The surface this antibody Fv comes to cover is a mostly helical patch, with a few loop residues, on a bacterial Fis family transcriptional regulator. Every structure and outcome here is a computational prediction, and none comes from an assay.

Target: MEQNISVNYPESLASSLKMNSSEFSNEMKNISLVKLYEIGRISSTLASKVLKITRLDFLDLLQKYKVSYFANGLESELENDFANA

Starting Fv: VH: DVQLQESGPSLVKPSQTLSLTCSVTGDSVASGFWSWIRKFPGNRLEYMGYVDDDGDTYYNPSLKSRISITRDTSKNQYYLDLNSVTTEDTATYYCANQLKDYWGQGTLVTVSA VL: DIVLTQSPATLSVTPGNSVSLSCRASQSVKDGVHWYQQKSHESPRLLIKFASILVSGIPSRFSGSGSGTDFTLSINSVETEDFGMYFCQQRIGSPATFGGGTKLEIK

Computed backbone of the complex, before any changes:
Amino acid sequence: MEQNISVNYPESLASSLKMNSSEFSNEMKNISLVKLYEIGRISSTLASKVLKITRLDFLDLLQKYKVSYFANGLESELENDFANA
Amino acid sequence: DVQLQESGPSLVKPSQTLSLTCSVTGDSVASGFWSWIRKFPGNRLEYMGYVDDDGDTYYNPSLKSRISITRDTSKNQYYLDLNSVTTEDTATYYCANQLKDYWGQGTLVTVSA
Amino acid sequence: DIVLTQSPATLSVTPGNSVSLSCRASQSVKDGVHWYQQKSHESPRLLIKFASILVSGIPSRFSGSGSGTDFTLSINSVETEDFGMYFCQQRIGSPATFGGGTKLEIK
Repeated sequence: MEQNISVNYPESLASSLKMNSSEFSNEMKNISLVKLYEIGRISSTLASKVLKITRLDFLDLLQKYKVSYFANGLESELENDFANA
Repeated sequence: DVQLQESGPSLVKPSQTLSLTCSVTGDSVASGFWSWIRKFPGNRLEYMGYVDDDGDTYYNPSLKSRISITRDTSKNQYYLDLNSVTTEDTATYYCANQLKDYWGQGTLVTVSA
Repeated sequence: DIVLTQSPATLSVTPGNSVSLSCRASQSVKDGVHWYQQKSHESPRLLIKFASILVSGIPSRFSGSGSGTDFTLSINSVETEDFGMYFCQQRIGSPATFGGGTKLEIK
């Protein structure tokens, strides 16, 4: 059985962001896993499993937080006027 | 810029394998998620599956292991094989990269005796 | 599978008026609904990501809202170029699924 780790935040922080507890908790999980992915500490496969979403949706989620994904040693980024962000 | 173009037969007989090619220019199929989506008569869309940047595949369970999606990075193409087709597989087939909202123009495939 | 139910199936509107299109999910998809437009003889085009994020290059008369199971695409002051099919999609659950579509047509 997997052990869980909890992190406490003041409820007033969630309120100041106009979030209920569930919204705040979900947002913190998204932000933290996206950042750990960005800095290379976890894979998109692990991040998506922890979030219980598809790997496709996790990679799409990166764009919400303005994080580029890296795949299979991709050397260059395509320049585009792309709108996914 | 990026272009996706579907190619393959427009008519397939029941029980045969439907095989389509997506040719990609302007981006590499070795990176990203490259999917097949089809639109049935009556405007119903179905997500069929994808090949990802690791070369791993995901298939819609509704296709009952009839589906295979593969890629050839040296040709910058990826492929759909759909086995044992019936007339209910008649649809317009799109190749797509949904992360970047790239779509091919679609190709109508009719399954008929 | 997560079923997305779109309503109405057809929406007739006079250009200049505003409309709202509904997408309802059979279970919570958080904010993970995306909206596509497909005009006749064209490929789908992404309008809105994650319920409310307008895609760059899409006119500001389009907006989206909702969370959980109920989602809305709104078009303020419909223009003649807006007529066509609209689909919602979710990718939270596997498989990814689309709604049945709403046809927006001229009254």

Numbering runs sequentially along each chain. Each round mutates the template, the best design so far, and is compared with it.

Q: The starting design has no reliable pose, so its contacts are unknown. What consequence does heavy-chain D54R (CDR-H2) with light-chain I92S (CDR-L3) have for predicted binding?

A: It becomes stronger, and this variant is the new template. Heavy-chain R54 hydrogen-bonds to target T45, forms salt bridges with E75 and E79, and lies against R55 despite their like charges. Light-chain S92 only grazes target I53 and D57. Pairing with the acids may explain the gain, though neither mutation is tested alone.

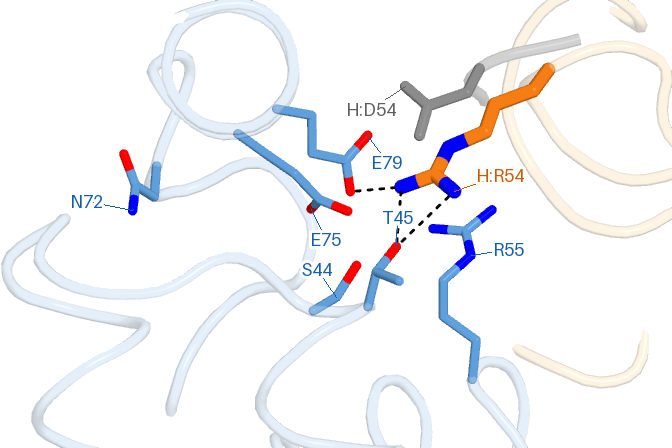
Heavy-chain D54R near target T45, R55, E75 and E79, with the old side chain gray, the new one orange and target residues blue. These views use one predicted model apiece and draw its polar contacts as dashes; some don't hold up in repeat predictions, and the text doesn't count them.

Q: Light-chain F50 (CDR-L2) rests on target D60 and L61, while light-chain R91 (CDR-L3) forms salt bridges with D57 and D60. Weaker or stronger in the model: the binder with F50R/R91S?

A: Much weaker, so the template stays. No dependable pose emerges, plausibly because aromatic packing and charge pairing are removed together.

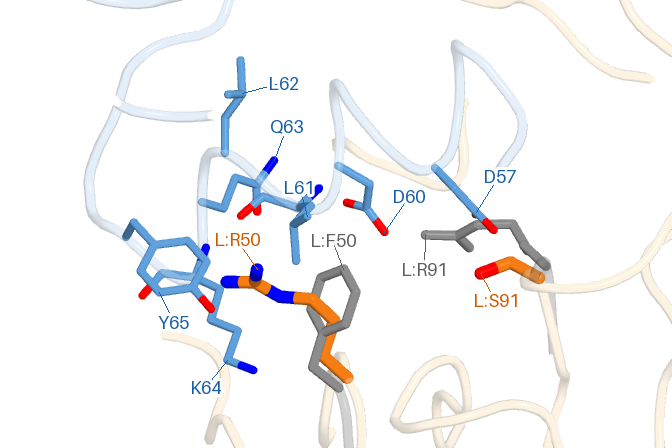
Light-chain F50R/R91S laid onto the earlier pose, near target D57, D60, L61 and K64.

Q: Light-chain I53 (CDR-L2) touches target K64, and light-chain A96 (CDR-L3) has no steady contact. Does I53Y/A96R disrupt the predicted association?

A: No, it promotes it, and both mutations enter the template. Y53 still packs on target K64. R96 reaches target L56 and pairs with D57 and D60, although light-chain R91 gives up its bridge to D57. A new positive charge beside these acids is the likelier source of the gain.

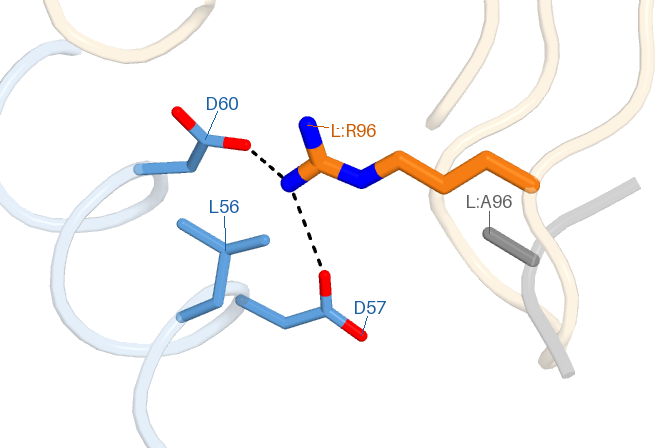
Light-chain A96R with target L56, D57 and D60.

Q: Heavy-chain F33 (CDR-H1) sits against target R55, L56 and L59, and light-chain Y53 against K64. How does heavy-chain F33Y with light-chain Y53W affect modelled binding?

A: It becomes far weaker, and neither mutation is kept. The model finds no convincing pose, so contacts cannot show whether the added hydroxyl or the larger ring is responsible.

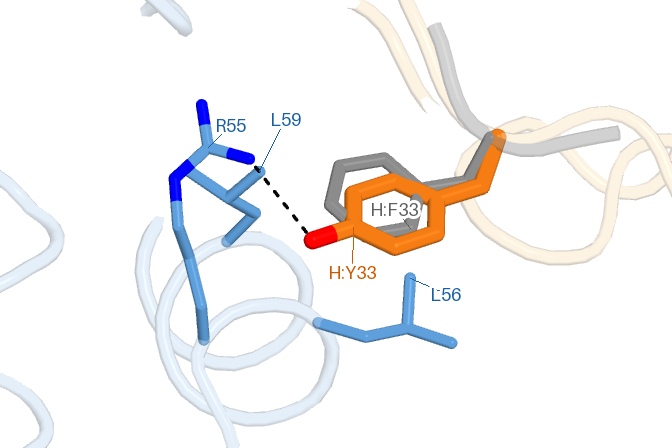
Heavy-chain F33Y with target R55, L56 and L59.

Q: Light-chain F50 now covers target D60, L61 and K64, while light-chain R96 pairs with D57 and D60. Is the binder with F50D/R96H predicted to be weaker or stronger?

A: Much weaker, with no reliable pose; the template stands. Aspartate would bring negative charge close to target D60, and histidine, shorter and mostly neutral, probably cannot replace arginine's salt bridges.

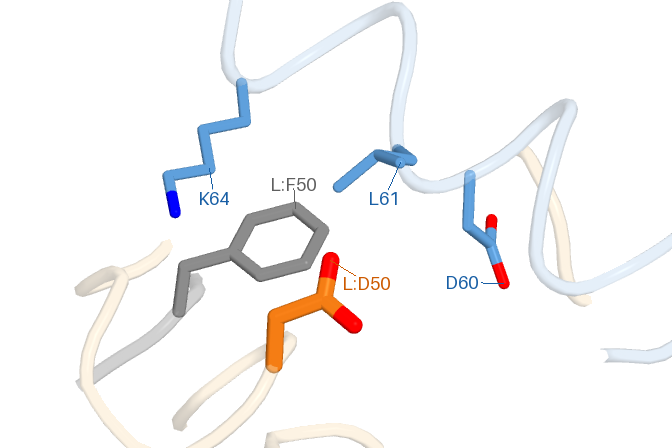
Light-chain F50D with target D60, L61 and K64.

Q: Light-chain R91 pairs with target D60, and light-chain S92 brushes D57. Does R91K/S92T disrupt association in the model?

A: Yes, and the pair is dropped. K91 keeps the salt bridge, while T92 has no lasting contact. The contacts explain little here, though lysine offers fewer hydrogen-bonding options than arginine.

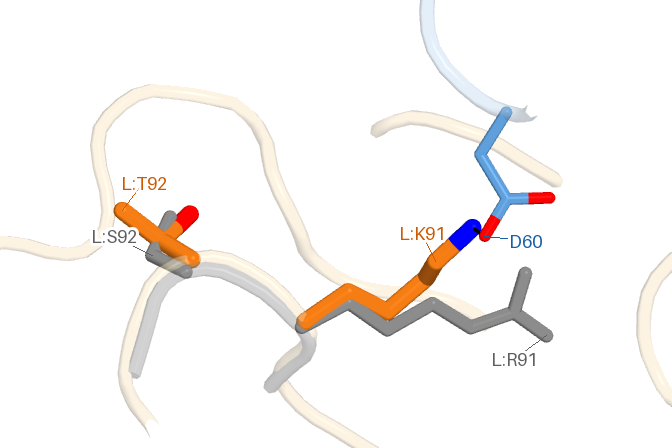
Light-chain R91K/S92T with target D60.

Q: Light-chain K30 (CDR-L1) grazes target N26, and light-chain F50 lies across D60, L61 and K64. What does K30F/F50Y do to predicted binding?

A: Very little, so the template is retained. F30 packs on target E23 and N26. Y50 stays against L61 and K64 and hydrogen-bonds to the backbone of D60 and L61. Heavy-chain Y50 and Y58 also reach target T54, and light-chain K49 pairs with D60. The added contacts bring no net gain, but light-chain position 50 seems to tolerate another aromatic ring.

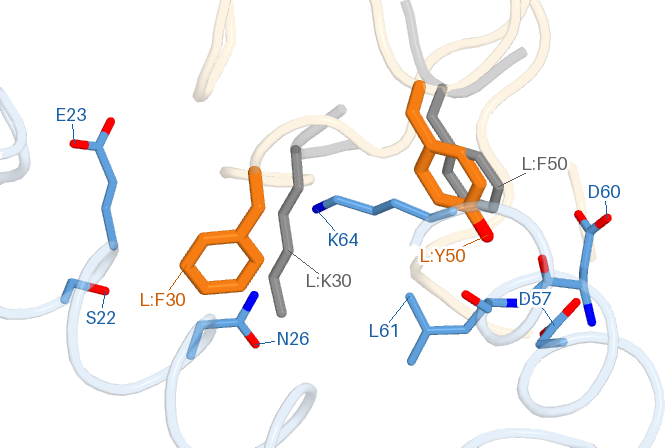
Light-chain K30F/F50Y with target E23, N26, D60, L61 and K64.

Q: Light-chain K30 sits just within reach of target N26, and light-chain R96 engages L56, D57 and D60. Weaker or stronger, as computed: the binder with K30M/R96L?

A: Weaker, leaving the template in place. M30 packs on target N26, but L96 merely skims T54 and L56. Light-chain H34 and K49 pick up target D57 and D60, apparently too little to replace the arginine, and heavy-chain D53 comes near the like-charged target E75.

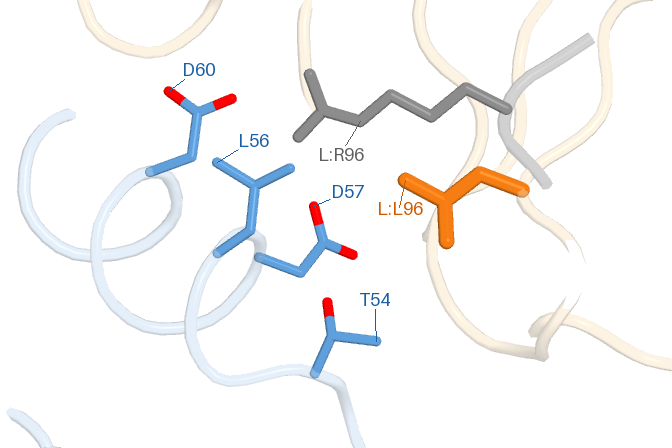
Light-chain R96L with target T54, L56, D57 and D60.

Q: In CDR-H1, heavy-chain G32 grazes target Y69, and heavy-chain F33 packs on R55, L56 and L59. Is G32K/F33Y expected to disrupt association?

A: Yes, so it is set aside. K32 finds no steady partner. Y33 keeps target L56 and L59 and hydrogen-bonds to R55. Both variants carrying F33Y lose ground, hinting that this leucine-rich spot prefers a plain ring, but the mutation never appears alone.

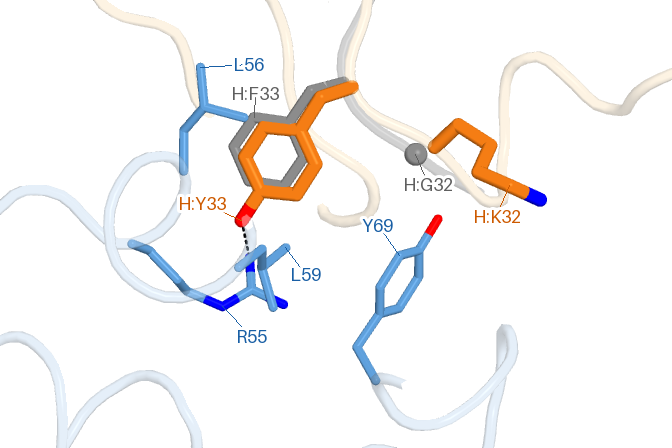
Heavy-chain G32K/F33Y with target R55, L56, L59 and Y69.

Q: Light-chain D31 (CDR-L1) forms a salt bridge with target K64, as light-chain R91 does with D60. What consequence does D31Q/R91H have for modelled binding?

A: It becomes weaker, and the template holds. Q31 hydrogen-bonds to target K64, while H91 hardly reaches D57 and D60. Light-chain H34 and K49 engage target D60, but probably cannot offset the lost charge pairs.

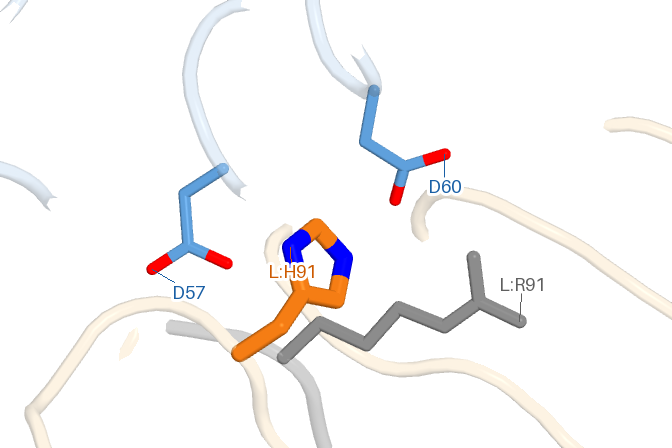
Light-chain R91H with target D57 and D60.

Q: Heavy-chain L99 (CDR-H3) packs on target L56, L59 and D60, its backbone bonded to Q63. Light-chain R96 pairs with target D57 and D60. Does heavy-chain L99V with light-chain R96K give weaker or stronger predicted binding?

A: Weaker, and neither is carried forward. V99 keeps target L59 and Q63 but loses L56 and D60. K96 touches L56 and bridges only to D57, while light-chain K49 takes up D60. Both replacements are shorter, so lost reach may be the cost.

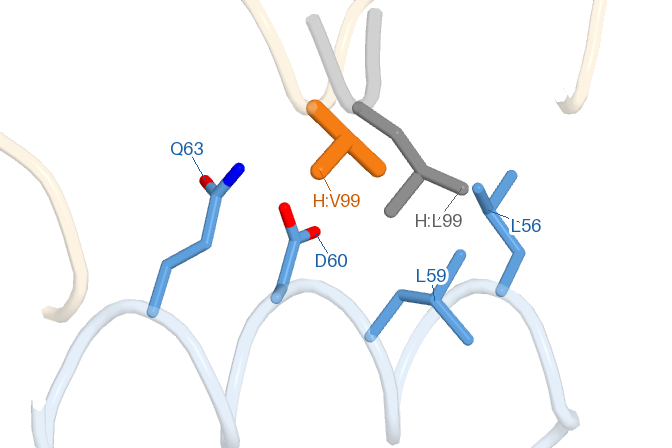
Heavy-chain L99V with target L56, L59, D60 and Q63.

Q: Heavy-chain Q98 (CDR-H3) brushes target D60, and light-chain G93 (CDR-L3) makes no stable contact. Does heavy-chain Q98L with light-chain G93V disrupt the computed association?

A: No, association is promoted, and this becomes the template. L98 only grazes target L56, and V93 still has no steady partner. Elsewhere, heavy-chain Y50 and Y58 settle on target T54, and light-chain H34 hydrogen-bonds to D60. The mutated residues' contacts do not explain the gain, which may come through loop shape.

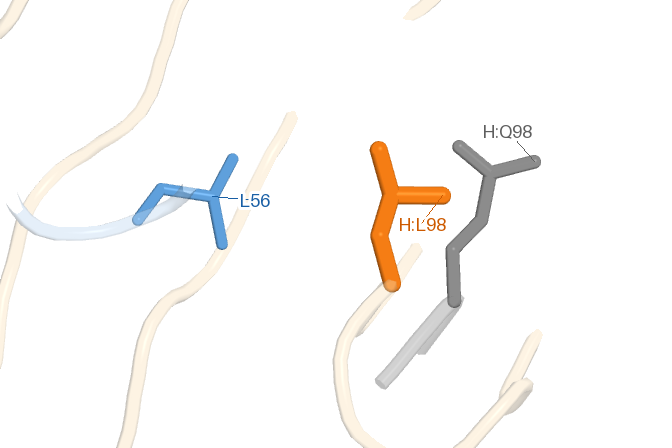
Heavy-chain Q98L with target L56.

Q: Light-chain S92 lightly touches target I53, and light-chain R96 bridges D57 and D60. How does S92T/R96S change predicted binding?

A: It becomes far weaker, and the template stays. T92 skims target K52, I53 and D57, while S96 loses contact. Heavy-chain Y50 also leaves target T54, and hydrogen bonds vanish from heavy-chain L99 to Q63 and light-chain K30 to N26. Losing the arginine is the likely cause, though threonine may contribute.

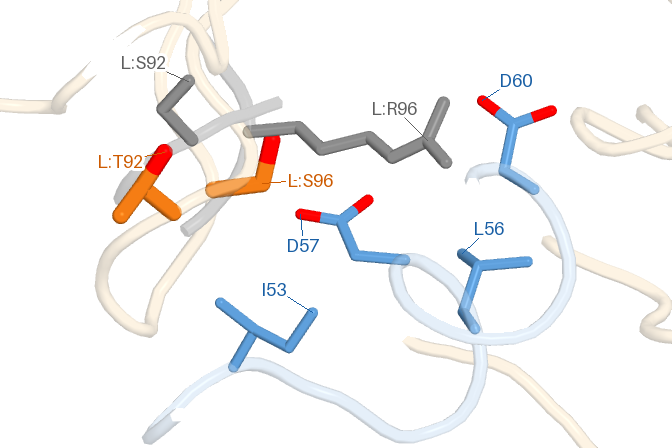
Light-chain S92T/R96S with target I53, L56, D57 and D60.

Q: Light-chain D31 pairs with target K64, and light-chain F50 packs on D60, L61 and K64. Weaker or stronger in the model: the binder with D31S/F50I?

A: Much weaker, so both are discarded. S31 has no steady contact, and I50 scarcely meets target L61. Heavy-chain Y50 leaves target T54, and light-chain K30 loses its bond to N26. Alongside the missing salt bridge, this suggests that a branched hydrophobic side chain cannot stand in for a flat ring.

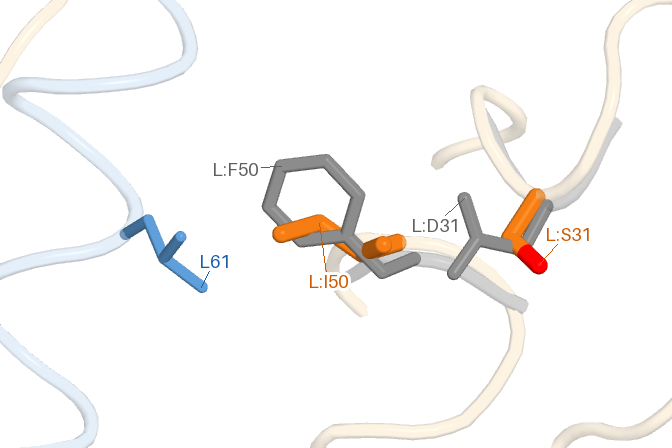
Light-chain D31S/F50I near target L61, with the old binder laid onto the new pose.

Q: Heavy-chain Y50 (CDR-H2) rests on target T54 and L56. Light-chain K49, in the framework, pairs with target D60 and hydrogen-bonds to Q63. Does heavy-chain Y50N with light-chain K49L disrupt predicted association?

A: Yes, severely, and the template is unchanged. N50 loses contact, and L49 only packs on target Q63. Heavy-chain Y58 and light-chain K30 and H34 lose contacts too. Removing both a ring and a charge seems to loosen the wider interface.

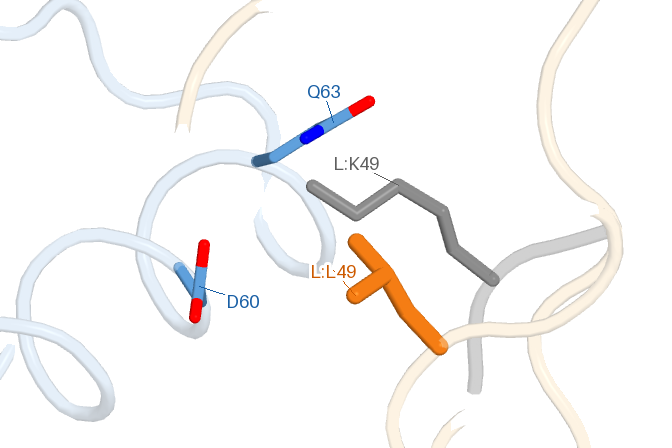
Light-chain K49L with target D60 and Q63.

Q: Heavy-chain L99 lies against target L56, L59 and D60, and light-chain F50 against D60, L61 and K64. What consequence does heavy-chain L99Y with light-chain F50T have for computed binding?

A: It becomes far weaker, so neither is adopted. Y99 packs on target L59 and Q63 without the backbone hydrogen bond, and T50 loses contact. Heavy-chain Y50 gains a bond to the target R55 backbone, but light-chain H34 and K49 release D60, and R91 loses its bond to the D57 backbone. Threonine is probably too small, and tyrosine may be too bulky.

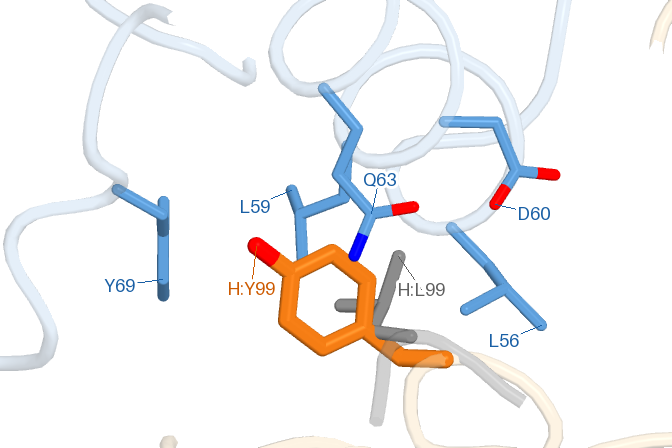
Heavy-chain L99Y with target L56, L59, D60 and Q63.

Q: Heavy-chain R54 contacts target T45 and R55 and now pairs with D81, while light-chain R96 bridges D57 and D60. Is the binder with heavy-chain R54D and light-chain R96W predicted to be weaker or stronger?

A: Much weaker, and the template remains. D54 just brushes target R55, and W96 packs on L56 alone. Heavy-chain Y50 and Y58 leave target T54, and light-chain K30 loses its bond to N26. The loss of both arginines' salt bridges is the probable reason.

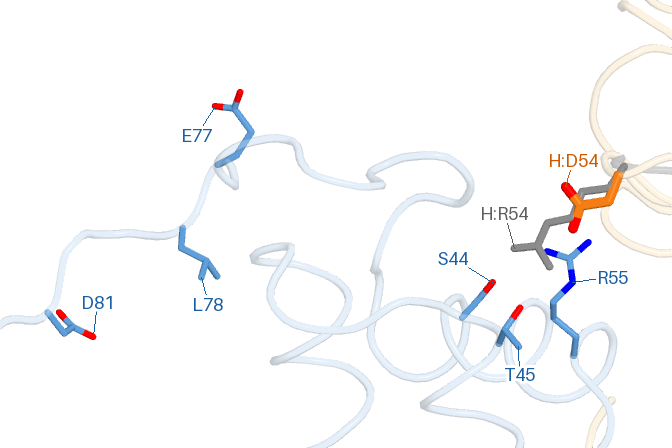
Heavy-chain R54D with target T45, R55 and D81.

The best design comes from round 12, carrying heavy-chain D54R/Q98L and light-chain I53Y/I92S/G93V/A96R. Its predicted binding is far better than the start's, with moderate confidence in the interface.

Final Fv: VH: DVQLQESGPSLVKPSQTLSLTCSVTGDSVASGFWSWIRKFPGNRLEYMGYVDDRGDTYYNPSLKSRISITRDTSKNQYYLDLNSVTTEDTATYYCANLLKDYWGQGTLVTVSA VL: DIVLTQSPATLSVTPGNSVSLSCRASQSVKDGVHWYQQKSHESPRLLIKFASYLVSGIPSRFSGSGSGTDFTLSINSVETEDFGMYFCQQRSVSPRTFGGGTKLEIK

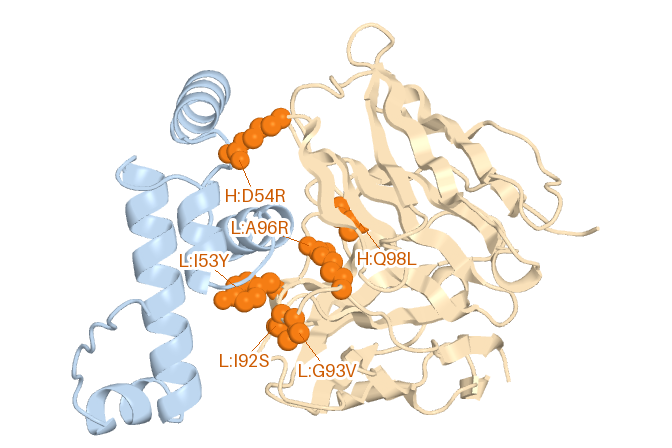
The final complex, with the target pale blue, the binder pale orange and side chains that differ from the start as orange spheres.

The predictions favor positive charge around target D57 and D60, supplied by arginine at light-chain 91 and 96 and lysine at light-chain 49. Target T54, L56 and L59 suit nonpolar packing from heavy-chain F33, Y50 and L99. Target L61 and K64 call for an aromatic ring at light-chain 50, with light-chain Y53 and the acidic D31 also meeting K64. Heavy-chain D52 and D53 pair with target R55, while heavy-chain R54 reaches nearby acids.

The models disfavor replacing those light-chain arginines, even with lysine, putting a nonaromatic residue at light-chain 50, or swapping heavy-chain L99 for something smaller or bulkier. Because every round pairs its mutations, each preference is an inference from the overall pattern.